The target is Plasmid stabilization protein: MSRTLQITDSAEQDLAEIWSYIAEGASEATATRFLNKLYGTCERLLAYPLGHPERRQLGRDLRVVFHGAYAIYYQASETAVVIVRVLHGMRDLGAIADQGGFDI

The starting binder is a nanobody (VHH), numbered sequentially along its chain: QVQLQESGGGLVQPGGSLRLSCAASGFTLDRFFISWVRQAPGEGREWVSTIVGRRGSTYYADSVKGRFTIARDNVKNTLYLLMDSLKSDDTAVYYCARGYTIGGGARYWGQGTQVTVSS

This is the structural model for those sequences.
């Protein structure tokens, strides 16, 4: 049984904001290349989804892997890896969690 | 449930114009990558254009730059593709898609609308 990679609406919105930020500050090509590499990091989770630290204080069954300055928050099961949020490491994670920002 | 439904395809002469629509439900267009992608007979899918984010930044494949305009109406939650100076090479099924980057794969697709450019 193979796992599928799923991306929540919130994570898709995060990716669009990251793309826009990088495109404005550098270039469209740089932003697209960065997101493609970040997505590659997400795909690699399918092989070893439980190999990264949990962040239980932010959400139940939530794990994190880093891609540069961005933290990729995900949940894993036998059937899926679900990307929950993709956030810059300087964000106020406690405030985001308190407002349900890591809820699926 | 996320749904995308294209319309406005048809038969048009070379040099003509056409406006495609994509009605979206289950999400708001202004927070995502929303694209037009086309597939000609016997070909793979070809990315055409993307509008992204709240600012509505727009991007186009080289093959359509200067001829096609992507637009969206956030009140109607509808995406448009305004196609001018159509050529026979533009003949394809046109899909509206929501994905996670420009030119990349998409999770949600419409059913497609046929555009045929023929004399």
């Amino acid at each position: 049984m193979s796992r599928t990679l799923q991306i929540t609406d919130s994570a898709e919105q995060d990716l669009a904001e990251i793309w826009s930020y990088i495109a404005e500050g550098a270039s469209e090509a740089t932003a697209t290349r960065f997101l493609n590499k970040l997505y590659g990091t997400c795909e690699r989770l399918l092989a070893y989804p439980l190999g990264h630290p949990e962040r239980r204080q932010l959400g139940r069954d939530l794990r994190v892997v880093f891609h540069g300055a961005y933290a990729i928050y995900y949940q894993a099961s036998e059937t899926a890896v679900v990307i929950v949020r993709v956030l810059h490491g300087m964000r106020d994670l406690g405030a985001i969690a308190d407002q349900g920002g890591f809820d699926i | 449930q996320v749904q995308l439904q294209e319309s406005g395809g048809g038969l048009v002469q070379p040099g003509g114009s056409l406006r495609l629509s994509c009605a979206a439900s289950g999400f708001t267009l202004d927070r995502f990558f929303i694209s037009w992608v086309r597939q000609a007979p016997g070909e793979g899918r070809e990315w055409v254009s993307t509008i992204v984010g709240r600012r509505g930044s727009t991007y186009y494949a080289d093959s359509v730059k200067g001829r096609f305009t992507i637009a969206r109406d956030n009140v109607k939650n509808t995406l448009y593709l305004l196609m001018d100076s159509l050529k026979s090479d533009d003949t394809a099924v046109y899909y509206c898609a929501r994905g996670y980057t420009i030119g990349g794969g998409a999770r949600y697709w419409g059913q497609g609308t046929q555009v045929t450019v023929s004399s």

All structures and binding outcomes here are in silico predictions, not measurements.

## Trial 1: R107V

The binder's R107, in CDR3, forms a salt bridge with the target's E12, rests against I7 and hydrogen bonds to the I7 backbone. R107V replaces it with a short, uncharged side chain.

The variant ties with the starting design in silico, so the start remains the incumbent, the best design so far. V107 touches only E12, and the binder's F33 loses contact with target L35. The arginine's polar contacts appear dispensable, perhaps because the binder's R98 also pairs with E12.

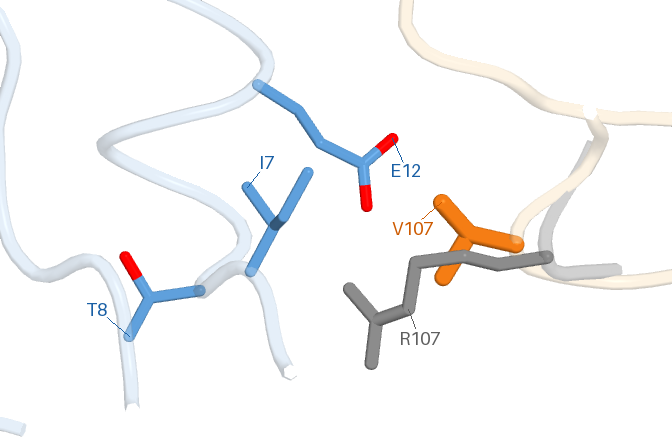
R107V beside target I7, T8 and E12, with the old side chain in gray, the new one in orange and target residues in blue. Throughout, dashed lines are the polar contacts of just the one model drawn; the text goes by what most predictions agree on, which may be fewer bonds.

## Trial 2: R31T

In CDR1, R31 lies against the target's Q13 and makes a salt bridge with E17. R31T puts a small, branched polar residue there.

The substitution is computed to be neutral and is not kept. T31 only grazes target Q13 and A16, and the salt bridge from binder R55 to target E24 also disappears. These charge pairs may be worth little, as is common where water competes for them.

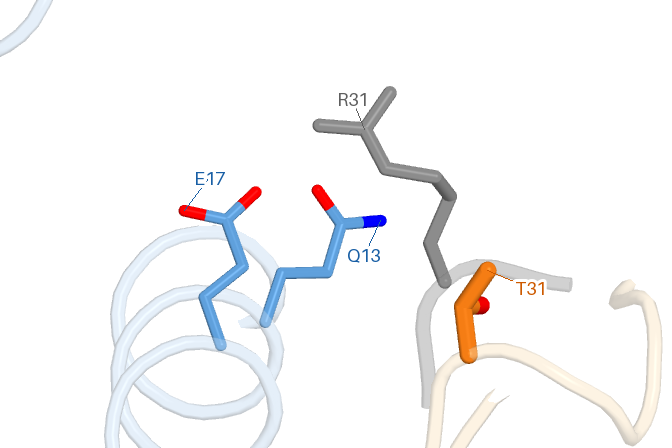
R31T shown with target Q13 and E17.

## Trial 3: F33W

F33W enlarges a CDR1 ring that sits on a hydrophobic patch made of the target's L15, A16, W19 and L35.

Predicted binding hardly moves, and F33 stays. W33 covers the same patch, while elsewhere binder R98 settles against target E12 and binder Y100 loses target I7 and Y39. The larger ring seems to rearrange nearby packing without reaching anything new.

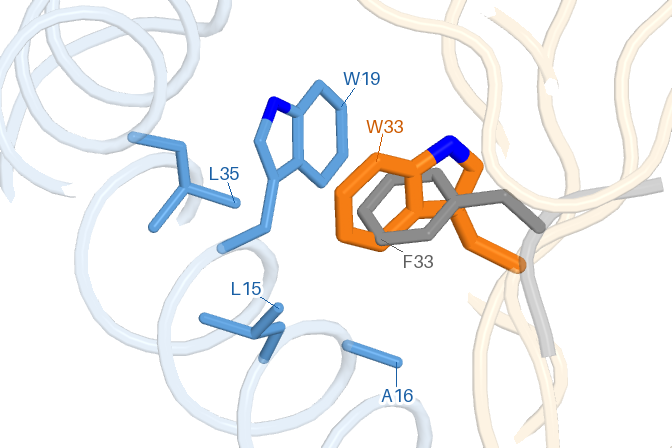
F33W among target L15, A16, W19 and L35.

## Trial 4: T101S

T101, in CDR3, only brushes the target's L35 and N36. T101S removes its methyl group and keeps the hydroxyl.

The two designs perform about equally in silico, leaving the incumbent in place. S101 retains a faint contact with N36. With so little surface engaged, the methyl probably contributes little.

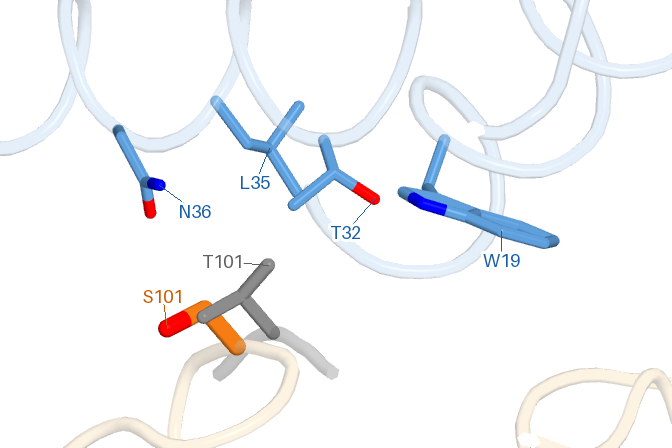
T101S near target W19, T32, L35 and N36.

## Trial 5: R31N

R31N swaps the CDR1 arginine, which touches target Q13 and pairs with E17, for a short amide.

This variant underperforms in silico and is dropped. N31 skims target Q13 and A16, much as threonine does. Since threonine is tolerated, losing the charge cannot be the whole reason, and the contacts do not explain the difference.

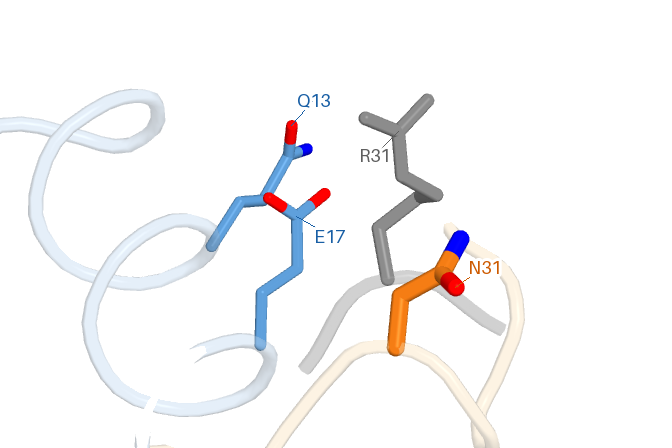
R31N alongside target Q13 and E17.

## Trial 6: F32Y

The next CDR1 residue, F32, lies across the target's D9, E12 and Q13, a polar stretch of helix. F32Y adds a hydroxyl to its ring.

The substitution is computed to be favorable, and this design becomes the incumbent. Y32 no longer rests on D9, but it stays against E12 and Q13 and gains a hydrogen bond to Q13. Tyrosine likely suits this surface because it combines a flat packing face with a polar partner for the glutamine.

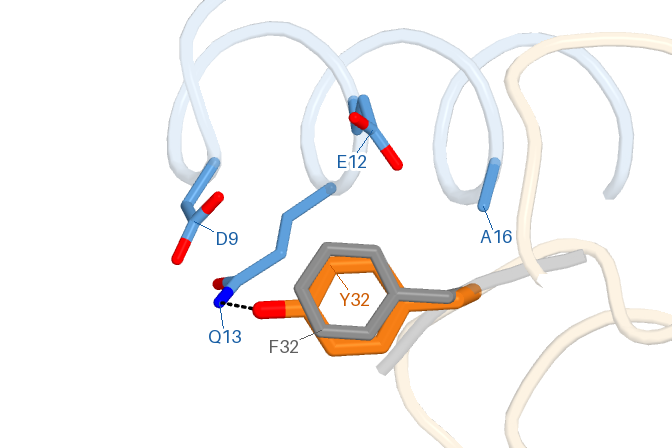
F32Y with target D9, E12, Q13 and A16.

## Trial 7: R31N

With Y32 in place, the binder's R31 leans on target Q13 and hydrogen bonds to it. R31N is now tried in this setting.

Again asparagine underperforms in silico, so R31 is retained. N31 touches Q13 but makes no hydrogen bond. Its shorter reach may matter here, although that would not explain why threonine fares better than asparagine in the starting design.

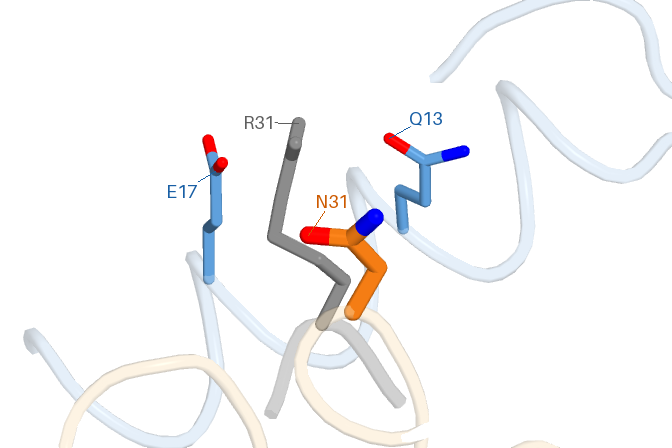
R31N in the Y32 design, with target Q13 and E17.

## Trial 8: V52Y

V52, in CDR2, nestles against the target's A16 and W19. V52Y exchanges this compact side chain for a long aromatic one.

The change is computed to be strongly unfavorable, and valine stays. The binder can no longer be placed reliably on the target, so there are no new contacts to interpret. A plausible reason is that tyrosine cannot fit so close to the helix.

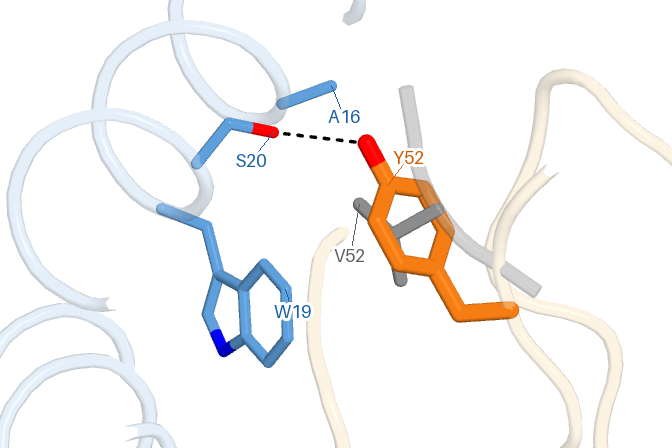
V52Y next to target A16, W19 and S20.

## Trial 9: Y32L

Y32L puts an aliphatic side chain in place of the CDR1 tyrosine, which contacts target E12 and Q13 and hydrogen bonds to the latter.

In silico, leucine underperforms the incumbent and is set aside. L32 still touches both residues, and binder R98 gains packing against E12, but the hydrogen bond is gone. Nonpolar contact alone seems a poorer match for this polar surface.

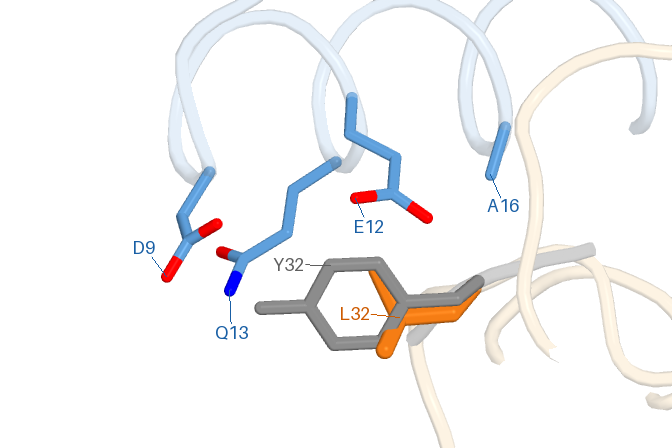
Y32L shown with target D9, E12, Q13 and A16.

## Trial 10: Y100L

In CDR3, Y100 rests on the target's strand residue I7 and helix residue Y39. Y100L trades its ring for a smaller, branched hydrophobe.

The variant outperforms the incumbent in silico, so L100 is carried forward with Y32. Leucine keeps both contacts and adds target E12, while binder F33 loses touch with target L15. The branched shape probably fits between strand and helix more snugly than a rigid ring does.

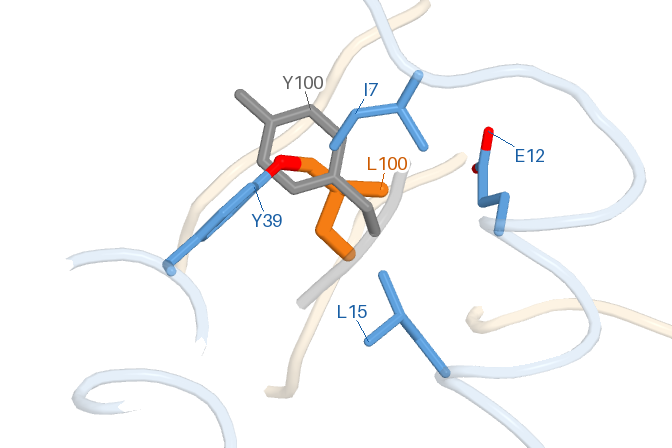
Y100L amid target I7, E12, L15 and Y39.

## Trial 11: R98H

R98, at the base of CDR3, forms salt bridges with the target's D9 and E12. R98H introduces a shorter side chain that is mostly uncharged at neutral pH.

This design underperforms by a wide margin in silico and is discarded. H98 finds no lasting contact, and the binder shifts on the target. Its R31 and Y32 both leave target Q13, R31 pairs with target D9, and the framework's W47 meets target W19 and E28. The shift suggests that R98 holds the binder's orientation by anchoring it to the acidic patch.

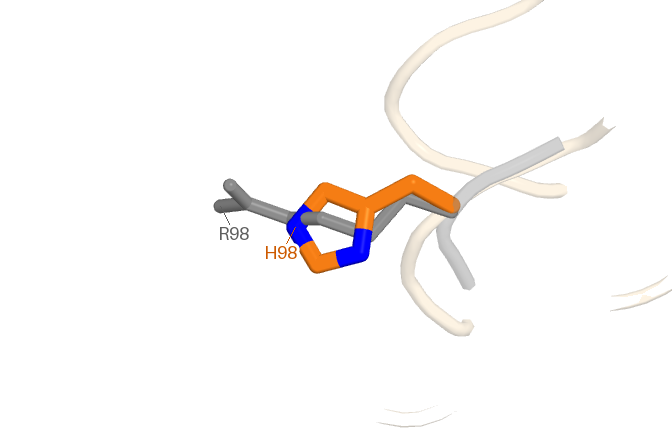
R98H, with the old binder superimposed on the new pose and no target residue near enough to draw.

## Trial 12: Y32K

Y32K places a flexible, positively charged side chain where CDR1's tyrosine lies on target E12 and hydrogen bonds to Q13.

Lysine is computed to be highly unfavorable, and the incumbent stands. No trustworthy binding arrangement emerges. A positive charge near acidic residues is apparently not enough, perhaps because lysine lacks the flat surface that tyrosine offers the helix.

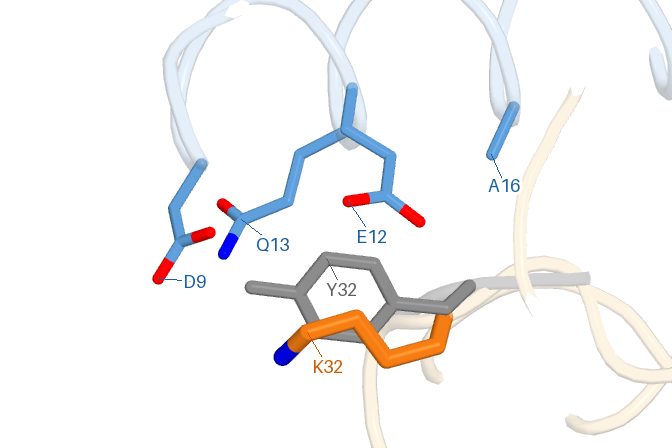
Y32K beside target D9, E12, Q13 and A16.

## Trial 13: Y32R

Y32R replaces the same tyrosine, with its packing on target E12 and Q13 and its hydrogen bond, by arginine.

The result is a draw in silico, and Y32 is kept. R32 gives up Q13 but lies against E12 and forms salt bridges with target D9 and E12. Unlike lysine's amine, its guanidinium group is planar and can engage carboxylates along its edges, which may let it make up for the lost ring.

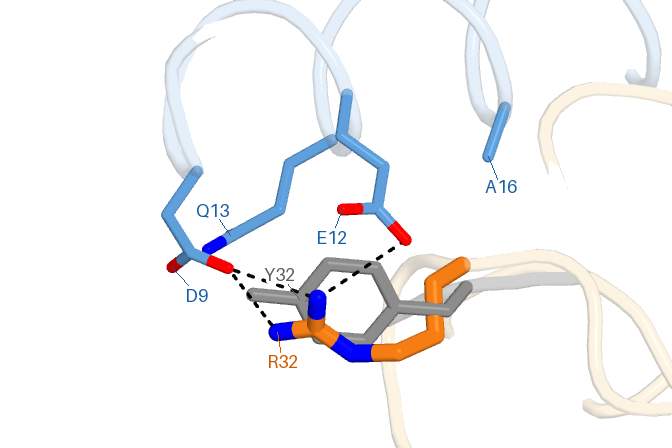
Y32R near target D9, E12, Q13 and A16.

## Trial 14: Y32L

Y32L returns, now in the binder carrying L100. The tyrosine it replaces still touches target E12 and Q13, with a hydrogen bond to Q13.

Leucine underperforms sharply in silico and is not adopted. L32 contacts only E12, losing Q13 altogether. That may be why the penalty exceeds the one in trial 9, and it suggests that a substitution's cost depends on the rest of the design.

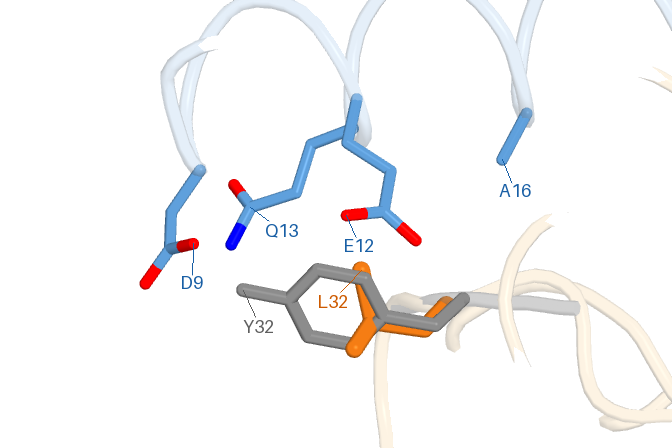
Y32L in the L100 design, with target D9, E12, Q13 and A16.

## Trial 15: G103Y

G103, in CDR3, has no side chain and no consistent contact with the target. G103Y installs a large aromatic residue.

Tyrosine is computed to be favorable and joins Y32 and L100 in the incumbent. Y103 lies against T32 on a target helix. The gain probably comes from covering unused surface while leaving existing contacts intact.

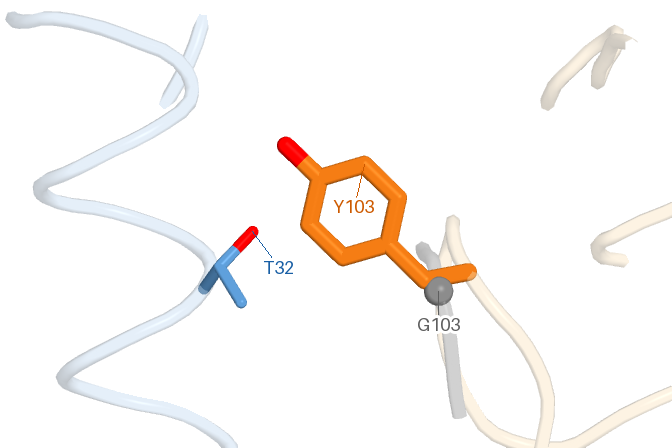
G103Y with target T32.

## Trial 16: I102F

The neighboring CDR3 residue, I102, presses on the target's W19. I102F keeps the position hydrophobic but makes it larger and aromatic.

The variant underperforms in silico, so I102 remains. F102 still meets W19, and binder F33, V52 and Y103 gain contacts with target L15, A16 and L35, respectively. However, binder L100 loses its packing on target I7 and E12, along with a backbone hydrogen bond to Y39. The ring may displace CDR3, sacrificing contacts that matter more than those it adds.

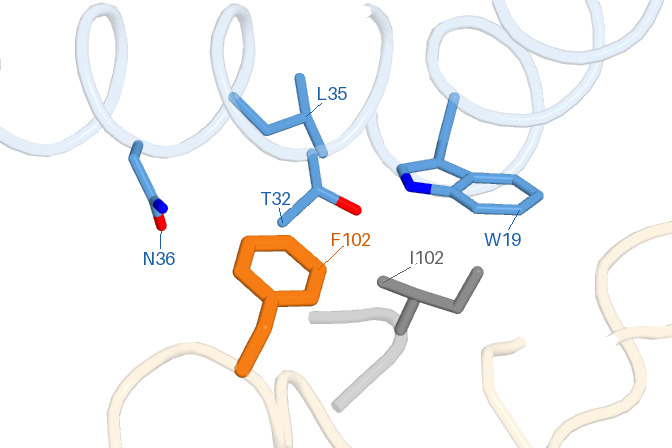
I102F near target W19, T32, L35 and N36, with the old binder superimposed on the new pose.

## The resulting design

The overall best design carries F32Y, Y100L and G103Y. It far outperforms the start in silico, and its interface is predicted with confidence.

Its sequence is: QVQLQESGGGLVQPGGSLRLSCAASGFTLDRYFISWVRQAPGEGREWVSTIVGRRGSTYYADSVKGRFTIARDNVKNTLYLLMDSLKSDDTAVYYCARGLTIYGGARYWGQGTQVTVSS

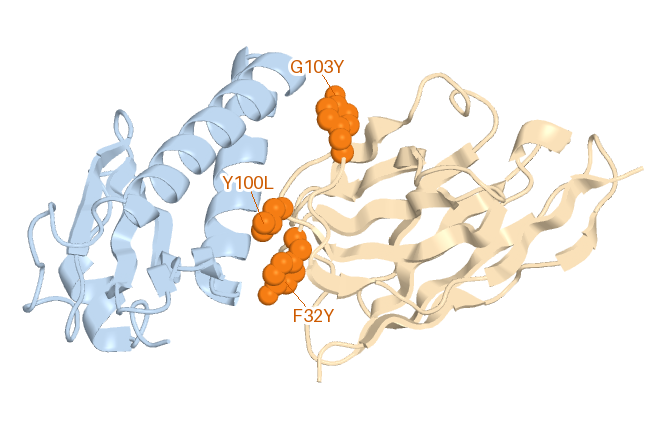
The whole final complex, with the target in pale blue, the binder in pale orange and the F32Y, Y100L and G103Y side chains as orange spheres.

## What this target wants from a binder

At the target's polar D9, E12 and Q13, the predictions favor arginine at binder position 98 and a planar, hydrogen-bonding side chain at 32, where tyrosine and arginine do about equally well. The binder's R31 and R107 appear less essential, since the starting design tolerates threonine and valine there, respectively.

Around the target's W19, the favored binder has an aromatic residue at 33 and aliphatic ones at 52 and 102. Binder Y59 also touches W19, and R55 pairs with target E24, though neither binder position is varied. In CDR3, the predictions prefer leucine at 100, between target I7 and Y39, and tyrosine at 103, reaching target T32.

The changes predicted to weaken binding are histidine at binder position 98, leucine or lysine at 32, asparagine at 31, tyrosine at 52 and phenylalanine at 102. In these trials, a bulkier ring is computed to help where it reaches fresh surface, and to be neutral or harmful where the binder already meets W19.